Interviewer: The target is a YlbF family regulator from the PVC group: MNTASVDAVIMTKTLELCTTLVAQPGFSDIGGKIDTFMNDPSARALYDKVIEAQERLAAQQEQGQDISETDFAFFEAQRDNLMSNPVAFNFLEAQHAMHEIRENINKYVAKTFEIGRVPTEADFEGCGDSCESCGGH

The starting nanobody, numbered sequentially along its chain, is: QVQLVESGGGLVQAGGSLRLSCAASGIRLSFYSAAWYRQDPGKQRALVARIELLPGIDYDDSVKGRFTISRDNAKNTVHLQMNSLKPEDTAVYYCNARLRHRKKDYWGQGTQVTVSS

In silico complex, binder last:
């Protein structure tokens, strides 16, 4: 069998999924929030400062150093500034929304490969099964 | 040196509530992602709830609306409020702290939750 033919059918369905995604009322909001953030140097600088501060603190712990209270206070202040900036907050919210959509899609696709059939919500109930079952591989 | 210690587990009747706590030492949870996982005998650990460093809380679908994850930076703890408990919620619950950029996970020793009836 020609695997290119199977790929073409799957790609058609994938493009239909993408069409549905971009048609969702909230999807343009996600894109707009990301674009606004990318075009706001002040908001981007706040984000970069938080990431840099977090990495500095993590490196100190990995090296067995005591965490400077000054460095920690700086991290907390930058995190608060980032969270109070509307452009940055909207970006973080959009990132989380996008992550949730992606994870839900991945959960169903991964489960399909695992059980060999189309999953139902019952296939994800009872997180007492393995992590692989509950995590929607 | 890093320790995560879970507490608050126990035996409870269906419909009841428990509050799990995870106390961290050797790290400050305020700049980590924190989570609760569960493990049934013979199974791999499964995510129950995660609270991110920046805005974001994720729940497994089976616990949405019943469980609430929160953190207390002053006490360096993360909590899982478990309401409307079901026998299916019976498991060992583990605390996890993660720093995504460095692929570094810390795990607790676990606390047993048993829901009867």

Designer: All structures and binding effects here are model predictions, so experiments might show something different.

Interviewer: The first mutant changes the binder's arginine 28 to isoleucine in CDR1 and arginine 102 to leucine in CDR3. Neither has reliable contacts, as the starting pose is uncertain. Should I expect binding to stay intact, or change?

Designer: Expect it to change, for the worse. The mutant cannot be placed reliably either, so contacts offer no explanation. The starting design remains the incumbent, the best so far.

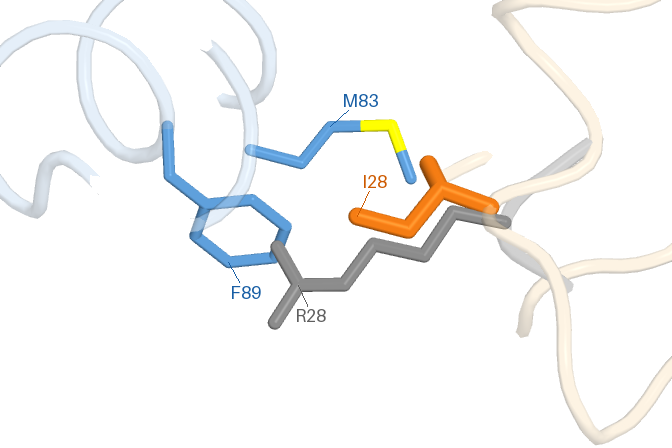
Arginine 28 to isoleucine, with the old binder laid onto the new pose, the old side chain gray, the new one orange, and target Met83 and Phe89 blue. In every panel, a dashed line is a polar contact in that particular model; the discussion ignores those that don't recur across predictions.

Interviewer: Does arginine 28 to tyrosine, on its own, enhance binding?

Designer: No, it reduces predicted binding, and the pose stays uncertain. Arginine may suit this acidic target better than an uncharged residue does. Arg28 stays.

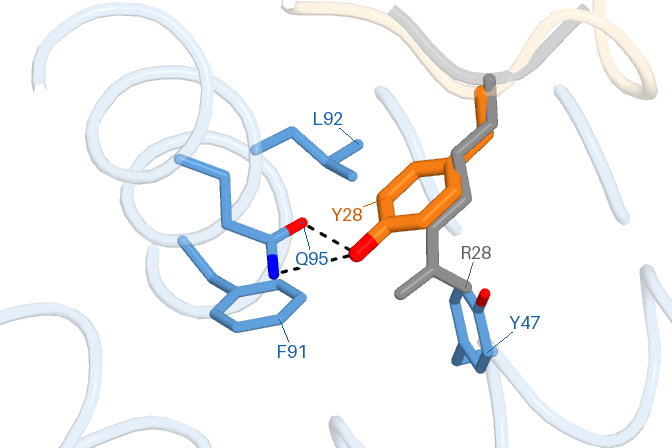
Arginine 28 to tyrosine, with the old binder laid onto the new pose and target Tyr47, Phe91, Leu92 and Gln95 drawn.

Interviewer: Were the binder to carry aspartate 58 to serine, at a CDR2 position with no established contacts, how would it fare?

Designer: Likely better than the incumbent. A credible pose emerges, with Ser58 hydrogen bonding to target Glu100. Aspartate would probably be repelled by that carboxylate, whereas a neutral hydroxyl can donate a hydrogen bond to it. This mutant becomes the incumbent.

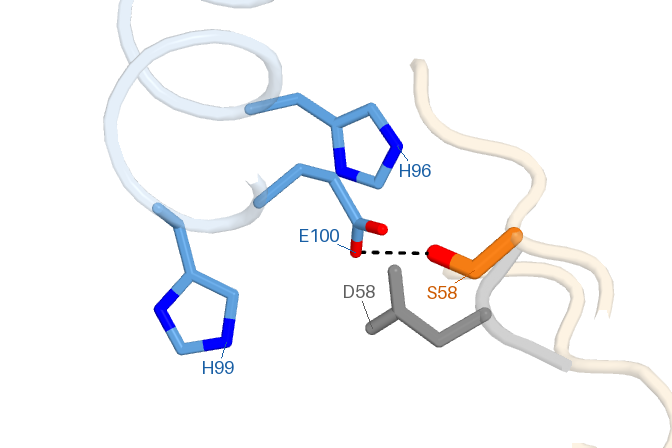
Aspartate 58 to serine, with target His96, His99 and Glu100.

Interviewer: Binder Tyr32 hydrogen bonds to target Gln61, while binder Arg98 lies against target Glu132 in a salt bridge. Is binding better after tyrosine 32 to glutamine and arginine 98 to tyrosine, or not?

Designer: It's predicted to be far worse, and the binder no longer has a dependable pose. Losing the ring in CDR1 or the charge in CDR3 could be responsible, but the pair doesn't separate them. Neither is kept.

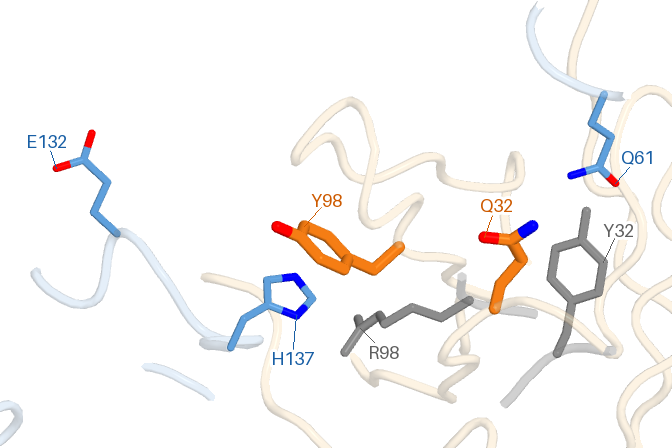
Tyrosine 32 to glutamine and arginine 98 to tyrosine, with target Gln61, Glu132 and His137.

Interviewer: Phe31 in CDR1 rests against target Gln54, Leu57, Ala58 and Phe75. What happens to binding with phenylalanine 31 to tyrosine?

Designer: Predicted binding drops sharply, and the pose becomes uncertain. The only addition is a hydroxyl, which may find neither room nor a hydrogen bond partner in this largely nonpolar patch.

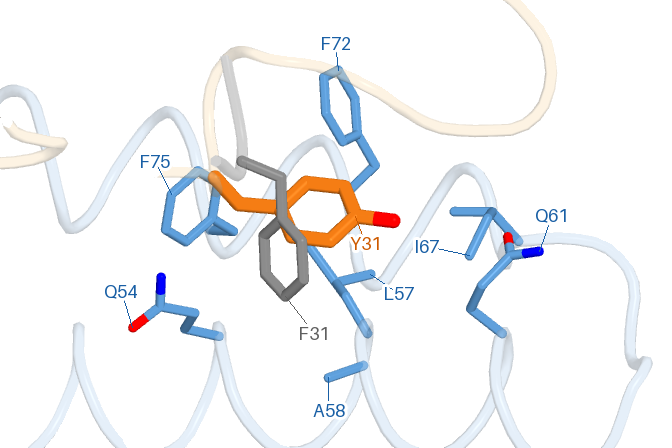
Phenylalanine 31 to tyrosine, with target residues including Gln54, Leu57, Ala58 and Phe75.

Interviewer: Should I expect phenylalanine 31 to tryptophan, at that same patch, to leave binding intact or change it?

Designer: Expect a large change for the worse. Again no trustworthy pose is found. The double ring is plausibly too bulky for the space between the target's helices, and the incumbent keeps Phe31.

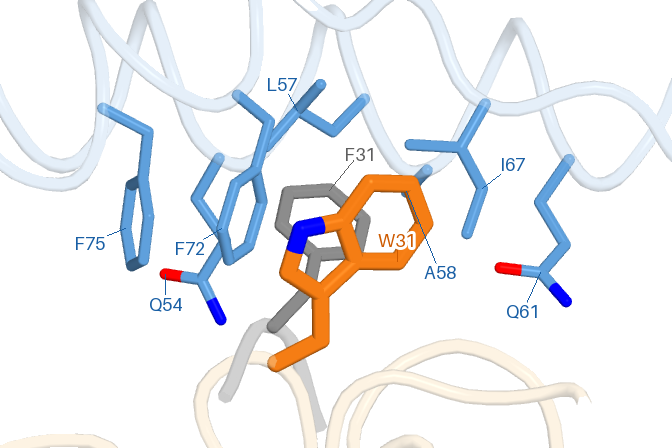
Phenylalanine 31 to tryptophan, with target residues including Leu57, Ile67, Phe72 and Phe75.

Interviewer: Leu54 in CDR2 touches target Arg79, Leu82 and Leu92. Does leucine 54 to alanine enhance binding?

Designer: No, it reduces modelled binding and leaves the placement unclear. A methyl group is probably too short to reach the two target leucines and shield them from water. Leu54 stays.

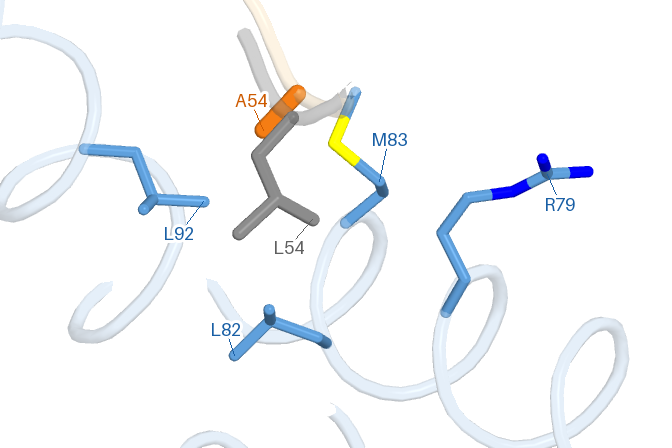
Leucine 54 to alanine, with target Arg79, Leu82, Met83 and Leu92.

Interviewer: How would the binder fare with tyrosine 32 to phenylalanine, where the tyrosine hydrogen bonds to target Gln61?

Designer: Likely far better than the incumbent, which it replaces. Phe32 lies against Gln61 without the hydrogen bond, and neighbouring Phe31 loses its packing with target Gln54 and Ala58. Those contacts don't readily explain so large a gain. Perhaps stripping water from the hydroxyl costs more than its hydrogen bond repays.

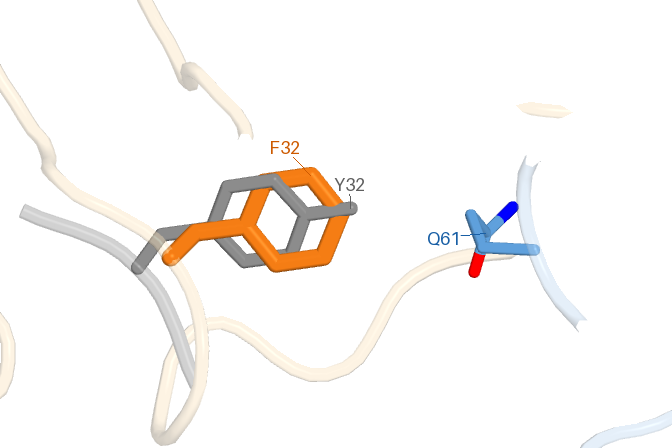
Tyrosine 32 to phenylalanine, with target Gln61.

Interviewer: Tyr106 in CDR3 only grazes target Gln61. Is binding better after tyrosine 106 to arginine?

Designer: No, it's computed to be far worse. Arg106 finds no lasting partner on the target, although binder His101 gains contact with target Glu55. Losing so light a touch hardly accounts for the drop, so the tyrosine may instead support the shape of its own loop. It is retained.

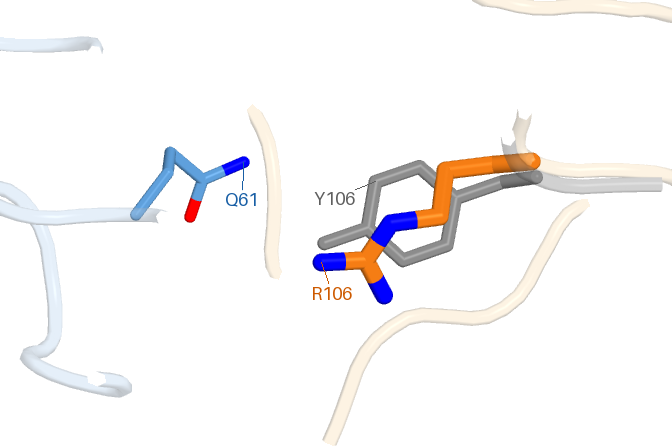
Tyrosine 106 to arginine, with target Gln61.

Interviewer: Gly56 in CDR2 just brushes target His96. What happens with glycine 56 to glutamine?

Designer: Predicted binding decreases greatly. Gln56 does settle against His96, but the pose shifts and binder Pro55 loses target Phe89 and Leu92. Glycine may permit a turn or a close approach that a side chain disrupts, so the new contact seems to cost more valuable ones. Gly56 stays.

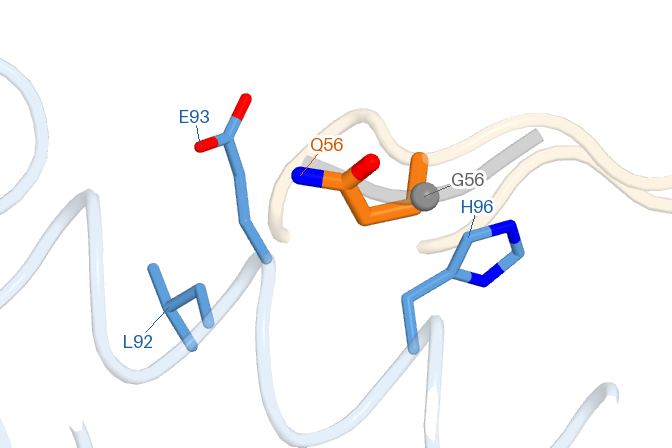
Glycine 56 to glutamine, with target Leu92, Glu93 and His96.

Interviewer: Take phenylalanine 32 to tryptophan with glycine 56 to serine, where the old residues meet target Gln61 and, faintly, His96. Should I expect binding to hold, or change?

Designer: Expect it to be much worse, with no reliable pose. An oversized ring or the loss of glycine could each do it. The latter would fit the glutamine result at 56, but neither replacement is isolated here, and both are dropped.

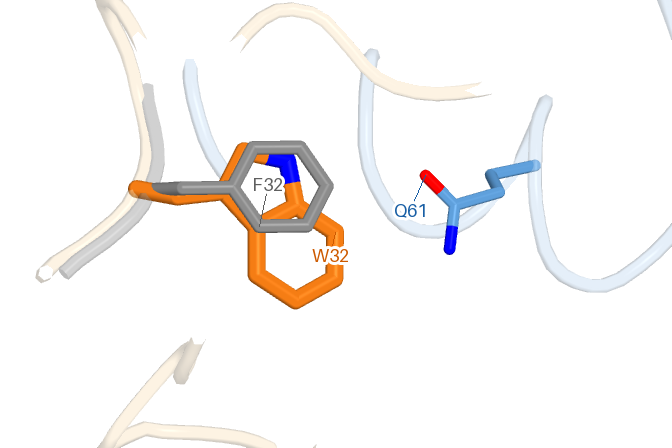
Phenylalanine 32 to tryptophan, with target Gln61.

Interviewer: Binder Phe31 now touches target Leu57, Ile67, Phe72 and Phe75, with a backbone hydrogen bond to Gln54, and binder Ser58 bonds to target Glu100. Does phenylalanine 31 to methionine with serine 58 to threonine enhance binding?

Designer: No, the pair reduces predicted binding. Thr58 keeps the hydrogen bond and adds packing against Glu100. Met31 keeps the backbone bond but packs only against Leu57, while binder Phe32 and Leu99 lose target Gln61 and Ala58, respectively. A flexible chain may fill the patch less well than a ring, though threonine could share the blame. The incumbent stands.

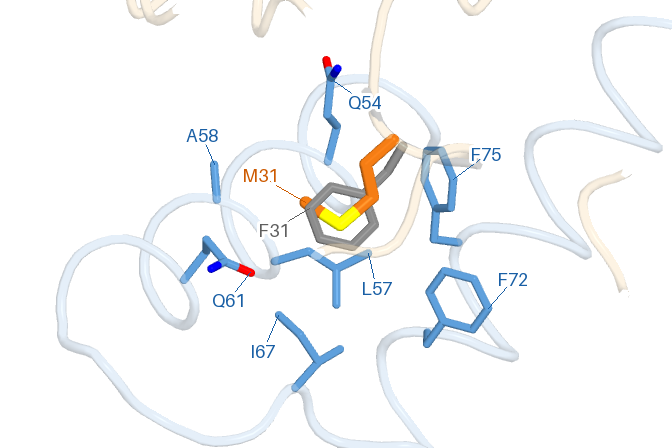
Phenylalanine 31 to methionine, with target residues including Gln54, Leu57, Ile67, Phe72 and Phe75.

Interviewer: Leu53 in CDR2 sits against target Gln54 and Phe75, and Lys104 in CDR3 scarcely reaches target Glu62. How would the binder fare with leucine 53 to phenylalanine and lysine 104 to leucine?

Designer: Likely better than the incumbent. Phe53 keeps the same partners, and Leu104 lies along target Gln61 and Glu62. The pose shifts, adding packing between binder Ser30 and target Phe72, and between binder Phe31 and target Gln54. The ring may fit Phe75 more fully, and leucine may cover the carbon stems of two polar side chains. Neither can be credited alone, and both pass into the new incumbent.

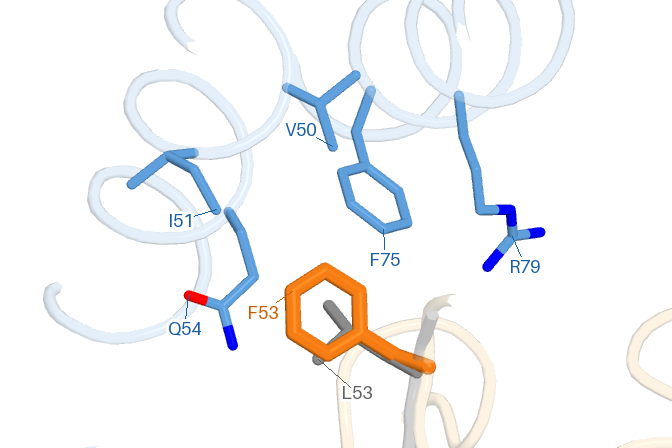
Leucine 53 to phenylalanine, with target Val50, Ile51, Gln54, Phe75 and Arg79.

Interviewer: Pro55 in CDR2 contacts target Met83, Phe89 and Leu92, while His101 in CDR3 leans on target Glu55 and hydrogen bonds to it. What happens with proline 55 to valine and histidine 101 to serine?

Designer: Predicted binding stays about the same. Val55 keeps proline's partners and adds target Glu93, while Ser101 holds the hydrogen bond without the packing. Binder Leu54 gains target Val50, and binder Phe31 loses target Ile67. Each replacement seems to preserve the main job of its position, but neither is carried forward.

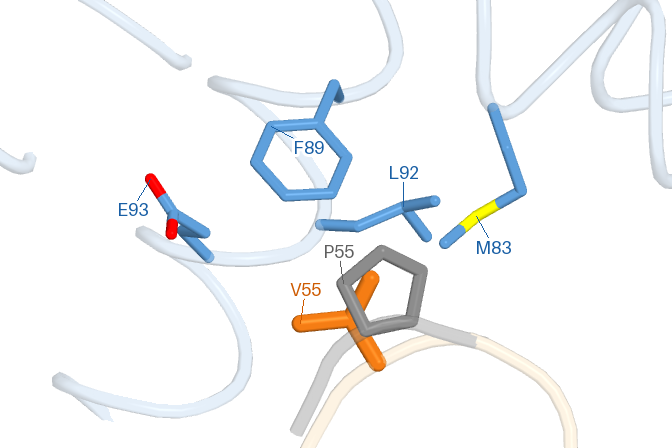
Proline 55 to valine, with target Met83, Phe89, Leu92 and Glu93.

Interviewer: The incumbent's Phe31 nestles among target Gln54, Leu57, Ile67, Phe72 and Phe75. Should I expect phenylalanine 31 to leucine to leave binding intact, or change it?

Designer: Expect a change for the worse. Leu31 keeps the backbone bond to Gln54 but no longer reaches Ile67 or Phe72, and binder His101 loses its hydrogen bond to target Glu55. Being hydrophobic is apparently not enough without the ring's reach and flat shape. Phe31 stays.

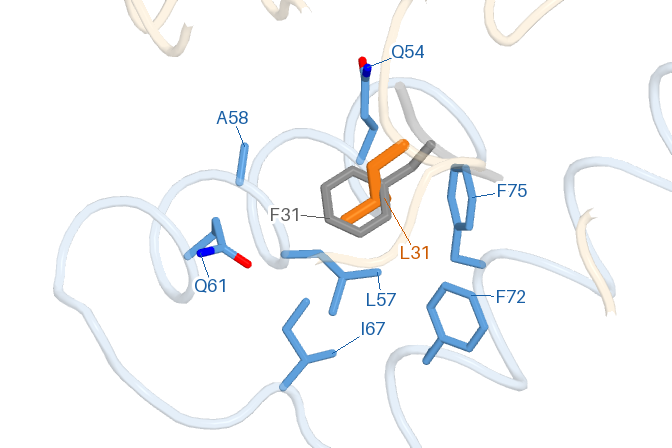
Phenylalanine 31 to leucine, with target residues including Leu57, Ile67, Phe72 and Phe75.

Interviewer: Ser30 in CDR1 touches target Phe72, hydrogen bonds to Glu76 and has a backbone bond to Arg79. Binder Pro55 still covers target Met83, Phe89 and Leu92. Does serine 30 to alanine with proline 55 to valine enhance binding?

Designer: No, modelled binding is essentially unaltered, so the incumbent remains. Ala30 keeps only Phe72, and Val55 again adds target Glu93. The pose moves, bringing binder Phe53 and Leu54 against target Val50. The lost hydrogen bonds may be worth little in competition with water, or the added packing may offset them.

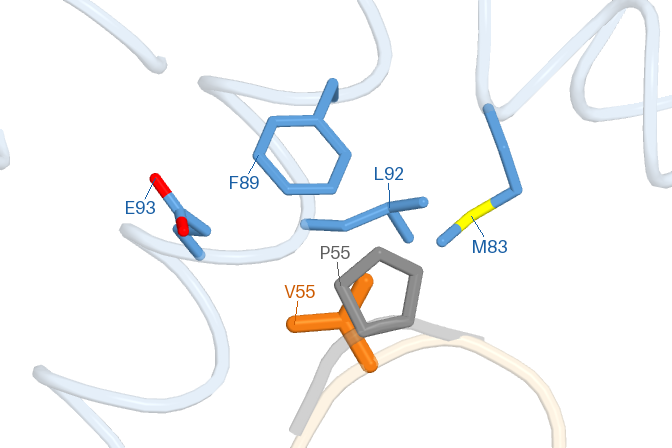
Proline 55 to valine, shown with target Met83, Phe89, Leu92 and Glu93.

Interviewer: With binder Phe31 in its nonpolar patch and His101 against target Glu55, is binding better after phenylalanine 31 to leucine plus histidine 101 to serine?

Designer: No, it's predicted to be worse. Leu31 again misses target Ile67 and Phe72, and Ser101 keeps just its hydrogen bond. Target Gln61 trades a backbone bond with binder Gly26 for one with Arg28. Binder Phe53 and Leu54 gain target Val50 and Tyr47, while binder Leu99 and Leu104 lose target Ala58 and Gln61. Since Leu31 is unfavorable alone, it is the likelier cause. Neither replacement is kept.

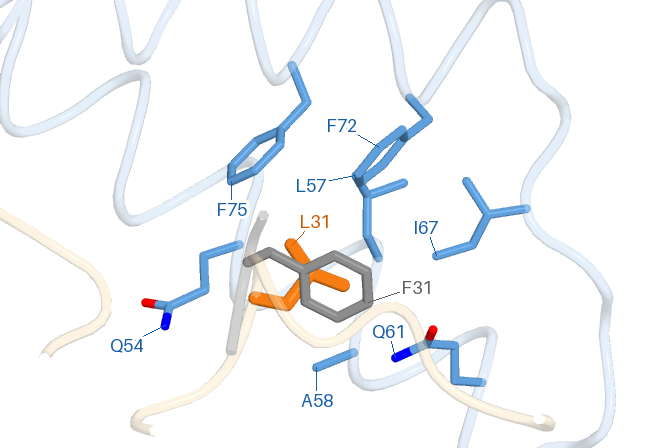
Phenylalanine 31 to leucine, with target residues including Gln54, Ala58, Gln61, Ile67 and Phe72.

Interviewer: What happens with proline 55 to valine alone, where proline meets target Met83, Phe89 and Leu92?

Designer: Predicted binding stays roughly put. Val55 holds those three and adds Glu93. As the pose shifts, binder Leu54 gains target Val50, while binder Ser30 loses target Phe72, Glu76 and Arg79. The gains and losses may cancel, with either compact nonpolar residue suiting the patch. The incumbent keeps proline.

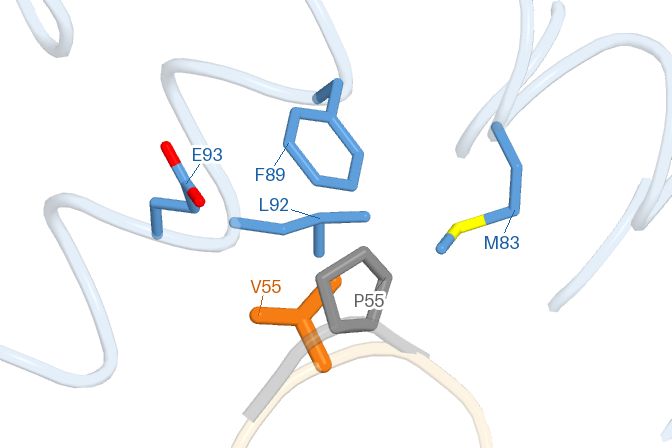
Proline 55 to valine, alongside target Met83, Phe89, Leu92 and Glu93.

Interviewer: Which design is best overall?

Designer: The one carrying tyrosine 32 to phenylalanine, leucine 53 to phenylalanine, aspartate 58 to serine and lysine 104 to leucine. It is predicted to bind far better than the start, with a confidently modelled interface.

Its sequence is: QVQLVESGGGLVQAGGSLRLSCAASGIRLSFFSAAWYRQDPGKQRALVARIEFLPGISYDDSVKGRFTISRDNAKNTVHLQMNSLKPEDTAVYYCNARLRHRKLDYWGQGTQVTVSS

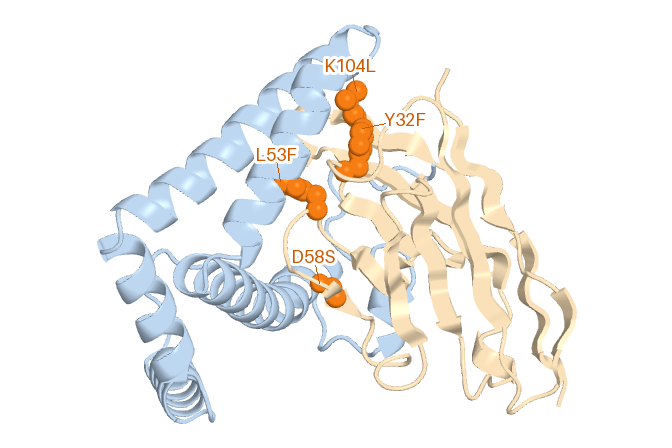
The whole final complex, with the target pale blue, the binder pale orange and side chains that differ from the start as orange spheres.

Interviewer: What does this target want from a binder?

Designer: The predictions favor closely fitted nonpolar side chains on two patches. Binder Phe31 covers target Leu57, Ile67, Phe72 and Phe75, with binder Phe53 also meeting Phe75. Binder Leu54 and either proline or valine at 55 cover target Leu82, Met83, Phe89 and Leu92. Beside target Gln61, they favor phenylalanine at 32, and Leu104 fits there too, though it is only seen together with Phe53.

The surrounding glutamates are met by hydrogen bond donors and positive charges. Binder Ser58 bonds to target Glu100 and binder His101 to target Glu55. Salt bridges join binder Arg28 to target Glu69, and binder Arg102 to target Glu55 and Glu62.

The predictions argue against an acid at binder position 58, a ring hydroxyl at 31 or 32, a larger or non-aromatic residue at 31, and shortening Leu54. They also favor keeping Arg28, Gly56 and Tyr106, even though the last two hardly touch the target.